# A nanobody at the surface of UPF0235 protein RMSM_04168

The starting design is a nanobody (VHH) that rests its CDR2 and neighbouring framework against the target, UPF0235 protein RMSM_04168 from Planctomycetota. All structures and binding effects described here are computed, not measured.

Target sequence: MIGIKQHGDHCTIDVHVTPKAKQASIGGCHDSALRVSVTAPADKGKANKAVEKSIATIFGVAKSNVEVVRGSTSRRKTVAIAGVSEAEVRKRLDPLLCDDAGR

Starting design: EVQLLESGGGEVQPGGSLRLSCAASGFGVSKSDMSWYRQAPGKQREWVSVIAEDGFILYAESVKGRFTISRDNAKNTLYLQMSSLRAEDTAVYYCARLGAGGGSEGSISWGQGTLVTVKP

The two are predicted to dock like this:
């Protein structure tokens, strides 16, 4: 189960990032984090921007509303998402977690 | 009026391939984020892939390497090329137009769906 934390006007989620993938992908869990694969190299700035792009796309928010706020040099990162409620984030997140008993 | 019409579903053996099409009208496929979802019997609708307005492509982990999303702007059509199909890919596949802006709008336009059956 992946936790969403509400922080006033934004939410955060944890992600586990695989860099240098052949294709960008998202879905499933790793240690309570959403799995995200990006084509960008492990280089801190490039991987972070790719993660932000993927999250913005899947949640339907502007890229400027998404930021890696923790773990910028780590495969496990915390991503902030502004402009959406926890309920809206959960609605979009649940279809990505099909291997978690329908949650 | 926005309309989405899926086609290309059918029966296929494991390991086989199918190409799904989604003919769009009332908007340009290049002017929206376009997505495929699927719903297996007894399960909730699952996201499969998206191609963003700017051409960025993203896949569900479960289908990457096997499925390819694309669009043909001249024909105003979204495609999903499926290969290496497995029994768990059996589902009704839906074309979706995702609304601009934040998810709070909740605006997703859905097609009627096309059934893909992968025989066990």
């Amino acid at each position: 189960m992946i936790g969403i934390k509400q922080h006033g006007d934004h939410c955060t989620i944890d992600v586990h990032v695989t860099p240098k993938a052949k294709q960008a992908s998202i879905g499933g869990c790793h240690d309570s984090a959403l799995r995200v694969s990006v084509t960008a190299p492990a280089d801190k700035g490039k991987a972070n921007k790719a993660v932000e792009k993927s999250i913005a796309t899947i949640f339907g928010v502007a890229k400027s509303n998404v930021e890696v706020v923790r773990g910028s040099t780590s495969r496990r990162k915390t991503v902030a998402i502004a402009g959406v409620s926890e309920a809206e984030v959960r609605k979009r997140l649940d279809p990505l977690l099909c291997d978690d008993a329908g949650r | 009026e926005v309309q989405l019409l899926e086609s290309g579903g059918g029966e296929v053996q494991p390991g086989g391939s199918l190409r799904l099409s989604c003919a769009a009208s009332g908007f340009g496929v290049s002017k929206s984020d376009m997505s495929w979802y699927r719903q297996a019997p007894g399960k909730q609708r699952e996201w499969v892939s998206v191609i963003a307005e700017d051409g960025f492509i993203l896949y569900a982990e479960s289908v990457k390497g096997r499925f390819t999303i694309s669009r043909d702007n001249a024909k105003n059509t979204l495609y999903l090329q499926m290969s290496s199909l497995r029994a768990e890919d059996t589902a009704v596949y839906y074309c979706a137009r995702l609304g601009a802006g934040g998810g709070s709008e909740g605006s997703i336009s859905w097609g009627q769906g096309t059934l893909v059956t992968v025989k066990p």

Residues are numbered sequentially along each chain, without an antibody scheme.

The binder's Tyr59 and Glu61 make backbone hydrogen bonds along the target's Ala24 to Ile26, where a loop enters a strand. Binder Val50, Phe56 and Leu58 meet the target helix carrying Ser54 and Thr57, and binder Asp54 forms a salt bridge with Lys53 of that helix. Framework Trp47 covers target Ile26, Ile58 and Leu96.

Each step modifies the incumbent, the best design so far.

## The loops facing the target's helices

Step 1 makes the change A100R in CDR3, where the alanine has no lasting contact with the target. Carrying A100R, the binder forms a predicted interaction stronger than that of the starting design, and it becomes the incumbent. Arg100 only grazes target Gly60, but framework Tyr37 and Trp47 gain contacts with target Pro95, while binder Leu58 and Glu61 lose target Ile58 and Gly27 respectively. The benefit may come from a shift in how the binder sits.

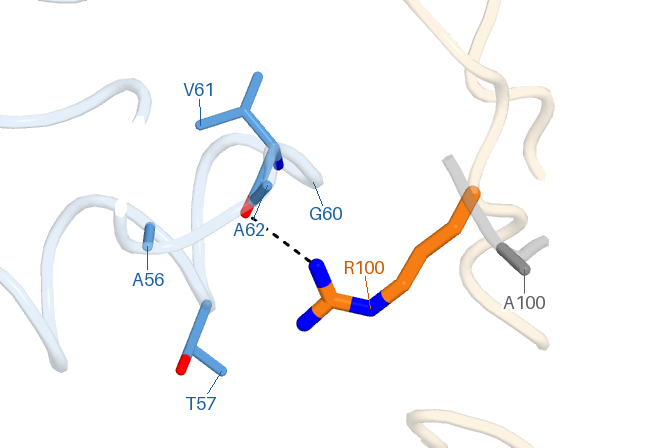
A100R near target Thr57, Gly60 and Val61, with the old side chain gray, the new one orange and target residues blue. Here and below, any dashes link polar atoms that lie close in one sampled model; some don't hold up in repeat predictions, and the text doesn't count them.

Step 2 combines F56R and I57D in CDR2. Phe56 lies against target Lys53, Ser54 and Thr57, while Ile57 brushes target Ala24. Versus the incumbent, this variant is predicted to be a far weaker binder, with no reliable placement on the target. Replacing a ring with a positive charge beside target Lys53 is a plausible cause, though the two changes cannot be separated.

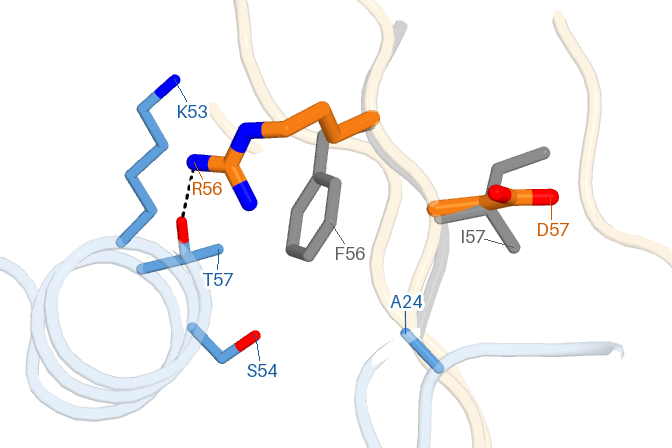
F56R and I57D with target Ala24, Lys53, Ser54 and Thr57.

Step 3 tries L98D, at a CDR3 leucine in light contact with target Arg92. When you put L98D into the binder, predicted affinity falls sharply, and no dependable complex emerges. An acid might seem a natural partner for arginine, but the leucine may provide nonpolar support for CDR3 that a charged group cannot.

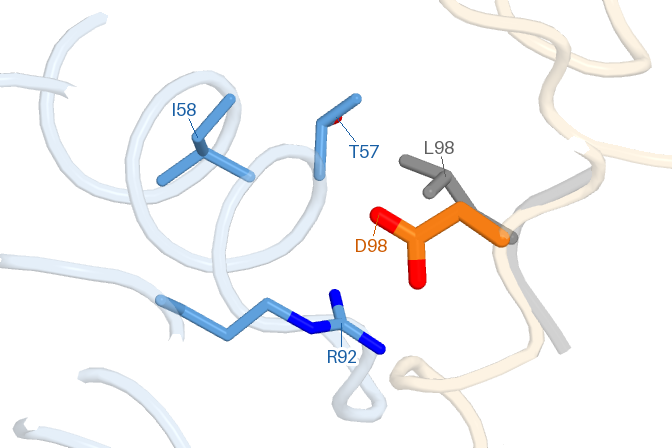
L98D laid onto the earlier design's pose, with target Thr57, Ile58 and Arg92.

Step 4 introduces G106L in CDR3, where the glycine backbone hydrogen-bonds to target Arg92. With G106L, the modelled interaction roughly matches that of the incumbent, so the glycine stays. Leu106 rests against that arginine, and binder Arg100 gains a hydrogen bond to the backbone of target Gly60. These contacts may simply offset the lost bond.

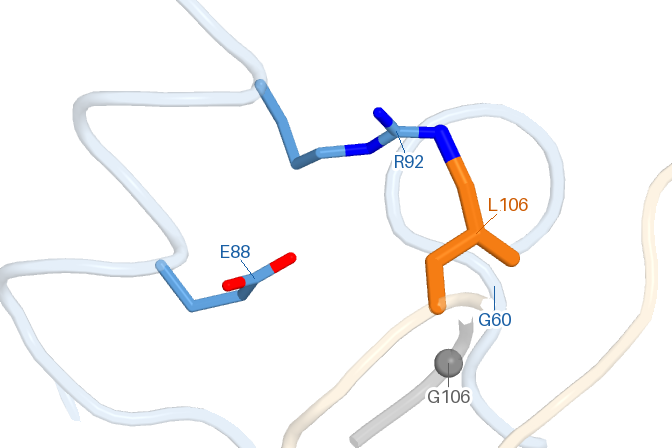
G106L with target Gly60, Glu88 and Arg92.

## CDR2 along the strand, CDR3 near target Arg92

Step 5 makes I57L, at the CDR2 residue that skims target Ala24. Versus the incumbent, the variant is expected to be about as good a binder, and it is not adopted. Leucine keeps the same marginal contact, suggesting that side-chain shape matters little here.

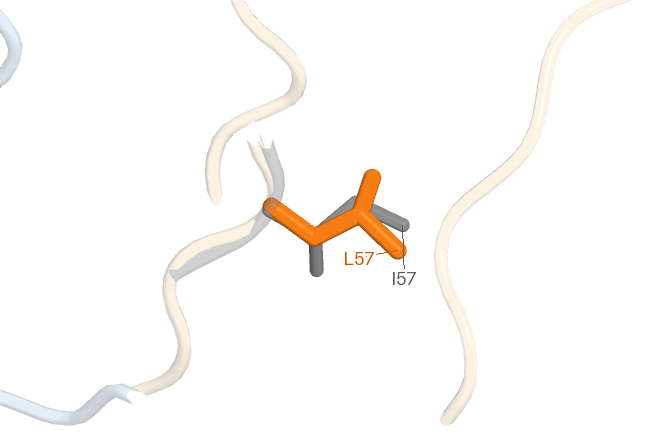
I57L, with no target residue close enough to be drawn.

Step 6 tries L58Y. The binder's Leu58 nestles between target Ala24, Ser25 and Ile26 on one side and target Ser54 on the other. With tyrosine there, computed affinity drops steeply, and the binder's position becomes uncertain. A long, flat ring probably fits poorly in a space that suits a branched aliphatic group.

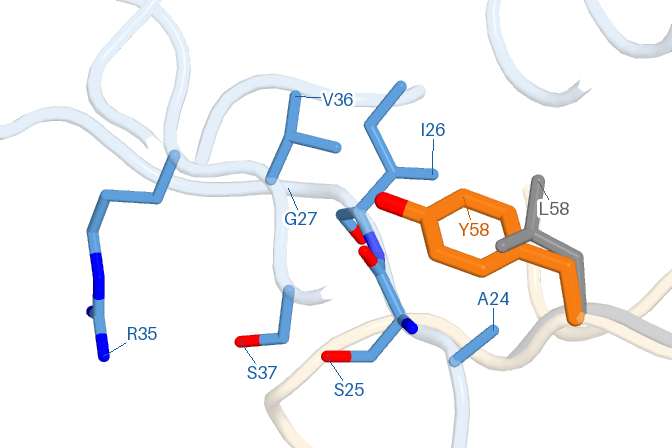
L58Y laid onto the earlier design's pose, with target Ala24, Ser25, Ile26 and Ser37.

Step 7 pairs D54S in CDR2 with L98K in CDR3. Asp54 holds the salt bridge to target Lys53, and Leu98 just reaches target Arg92. Carrying both changes, the binder has a much weaker predicted interaction than the incumbent and no well-defined pose. Losing the salt bridge could be responsible, as could again putting a charge at binder position 98.

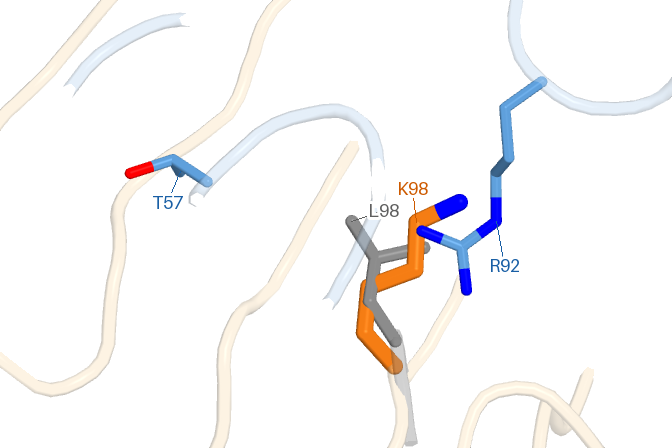
L98K laid onto the earlier design's pose, with target Thr57 and Arg92.

Step 8 makes S107T, at a CDR3 serine that brushes target Arg92. Versus the incumbent, the variant is predicted to bind about equally well, and the serine is retained. Thr107 has no persistent target contact, so this position probably contributes little.

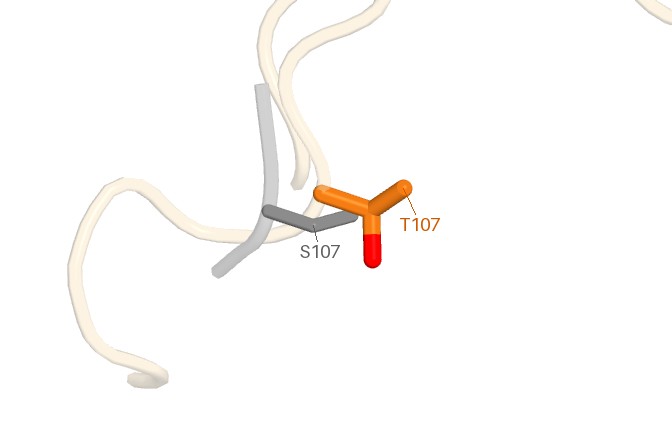
S107T, with no target residue near enough to appear.

Step 9 combines D54E and Y59T in CDR2. Asp54 pairs with target Lys53, while Tyr59 leans on target Gln23 and bonds to the backbone of target Ala24 and Ile26. When both go in, predicted affinity falls a long way, leaving no trustworthy pose. Glutamate may misplace the charge, or threonine may forfeit the ring's packing; neither change is tested alone.

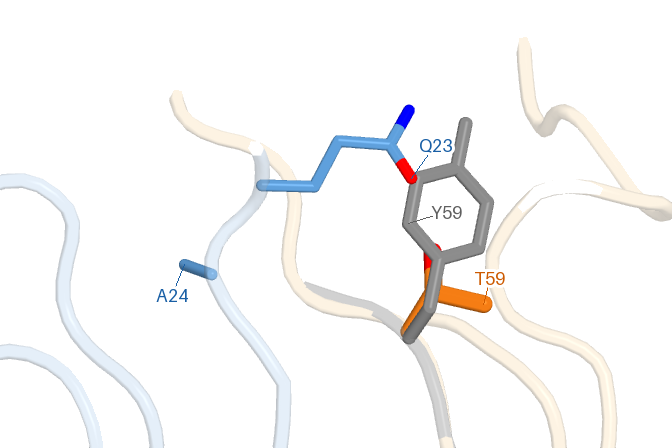
Y59T laid onto the earlier design's pose, with target Gln23 and Ala24.

Step 10 tries F56W, enlarging the binder ring that covers target Lys53, Ser54 and Thr57. Carrying F56W, the binder forms a weaker modelled interaction than the incumbent. Trp56 keeps target Lys53 and reaches Ala50, but gives up Ser54 and Thr57. The larger ring appears to sit less snugly on the helix.

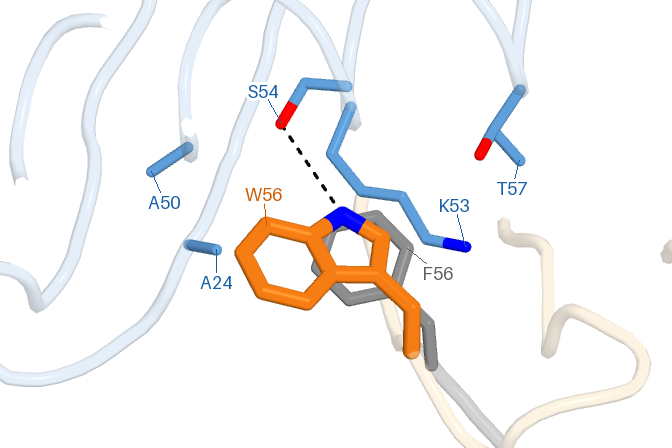
F56W with target Ala50, Lys53, Ser54 and Thr57.

Step 11 makes L58F, at the binder leucine touching target Ala24 to Ile26 and Ser54. Versus the incumbent, this is a far weaker binder in the prediction, and it cannot be placed with confidence. Phenylalanine lacks tyrosine's hydroxyl, so the ring itself is the likely difficulty for both.

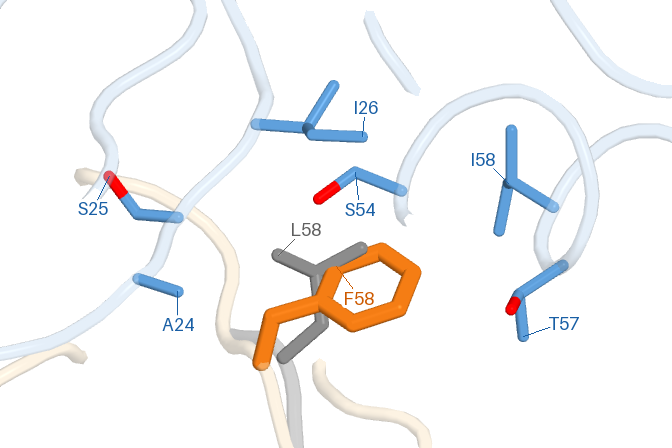
L58F with target Ala24, Ser25, Ile26 and Ser54.

## The strand–helix groove and the surface around target Gly60

Step 12 joins L58Q with R100F. Binder Leu58 fills the groove between the target's strand and Ser54, and binder Arg100 grazes target Gly60. When you add the pair, expected affinity falls heavily, and no clear binding arrangement remains. A polar amide may be a poor substitute for leucine, but removing the arginine could also contribute.

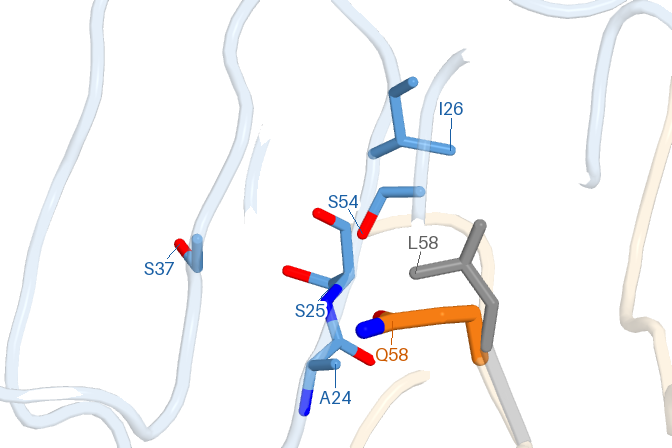
L58Q laid onto the earlier design's pose, with target Ala24, Ser25, Ile26 and Ser54.

Step 13 introduces G101L, at a CDR3 glycine with no regular partner on the target. Carrying G101L, the binder forms a stronger predicted interaction than the incumbent, and the change is kept alongside A100R. Leu101 settles against target Phe59, Val84, Glu88 and Arg92, and its backbone bonds to that of target Gly60. The backbone of binder Gly102 also bonds to target Glu88, although binder Glu61 loses its backbone bond to target Ile26. The leucine probably anchors CDR3 in a partly hydrophobic patch that glycine leaves unfilled.

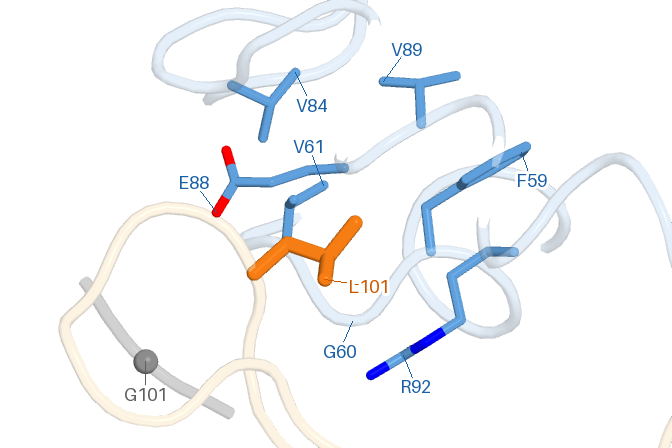
G101L, with the old binder laid onto the new pose, among target Phe59, Gly60, Val84, Glu88 and Arg92.

Step 14 tries L58H, where the binder's leucine now touches target Ala24, Ser25 and Ser54. Versus the new incumbent, the variant is predicted to be much the weaker binder, with its pose unresolved. Histidine is both flat and polar, and probably cannot reproduce leucine's fit.

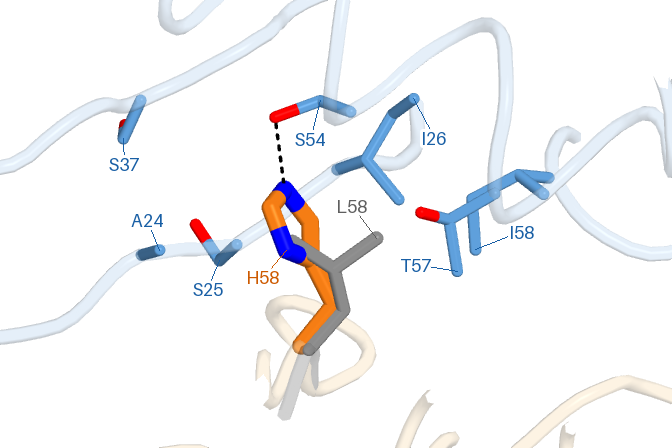
L58H with target Ala24, Ser25, Ile26 and Ser54.

Step 15 makes L58N, replacing the same leucine beside target Ala24, Ser25 and Ser54. With asparagine in place, modelled affinity plunges, and there is no convincing complex to inspect. Asparagine branches much as leucine does, which suggests that the site needs nonpolar character as well as shape.

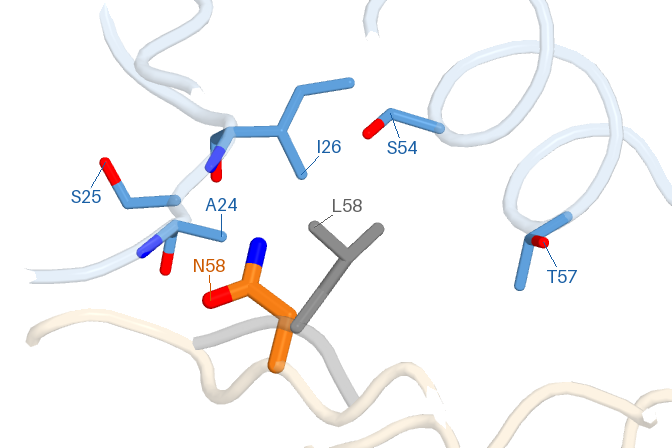
L58N with target Ala24, Ser25, Ser54 and Thr57.

Step 16 combines I57R in CDR2 with I108E in CDR3. Ile57 skims target Ala24, and Ile108 lies against target Arg92. Carrying both, the binder forms a stronger computed interaction than the incumbent and replaces it. Arg57 still only brushes target Ala24, and Glu108 just reaches target Lys91. Elsewhere, binder Phe56 gains contact with target Ala24, while binder Glu61 recovers its backbone bond to target Ile26 and adds a salt bridge to target Arg35. Binder Gly106 loses its bond to target Arg92. An acid near the target's basic helix residues may help, as may the adjusted seating, but neither change can be credited alone.

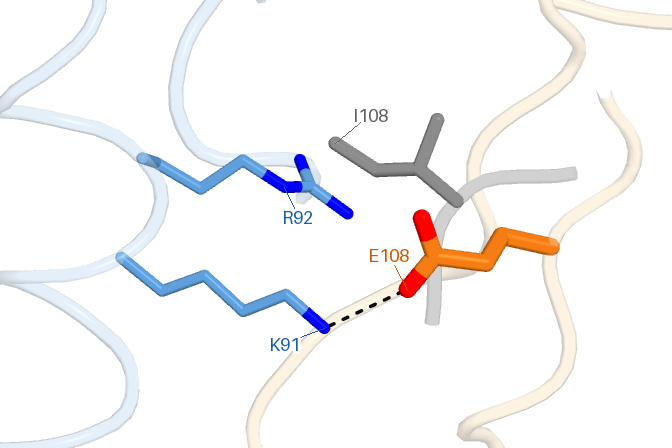
I108E with target Lys91 and Arg92.

## The whole interface

The best design carries I57R, A100R, G101L and I108E. It is predicted to bind far better than the starting design, with a confidently modelled interface.

Final design: EVQLLESGGGEVQPGGSLRLSCAASGFGVSKSDMSWYRQAPGKQREWVSVIAEDGFRLYAESVKGRFTISRDNAKNTLYLQMSSLRAEDTAVYYCARLGRLGGSEGSESWGQGTLVTVKP

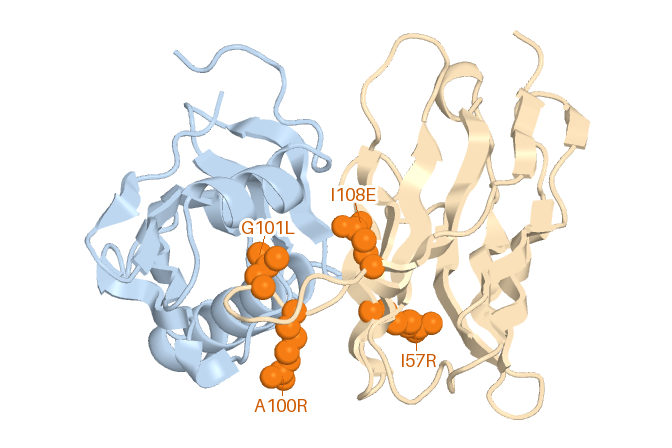
The whole final complex, with the target pale blue, the binder pale orange and side chains that differ from the start as orange spheres.

The predictions favor a binder that holds the target's strand and adjacent helix through CDR2 and the framework. On the binder, that means a branched, nonpolar leucine at 58 and phenylalanine at 56. Binder Asp54 supplies an acid for target Lys53, Tyr59 and Glu61 pair with the target backbone, and Trp47 provides broad hydrophobic cover, although none of these is tested individually.

They also favor a second anchor in CDR3, with hydrophobic Leu101 against target Phe59 and Val84, arginine over alanine at 100, and leucine retained at 98. Binder positions 57, 106 and 107 show some tolerance, and Arg57 and Glu108 are favored as a pair. The predictions argue against rings or polar groups at binder position 58, a larger ring at 56, and charge at 98, most clearly an acid.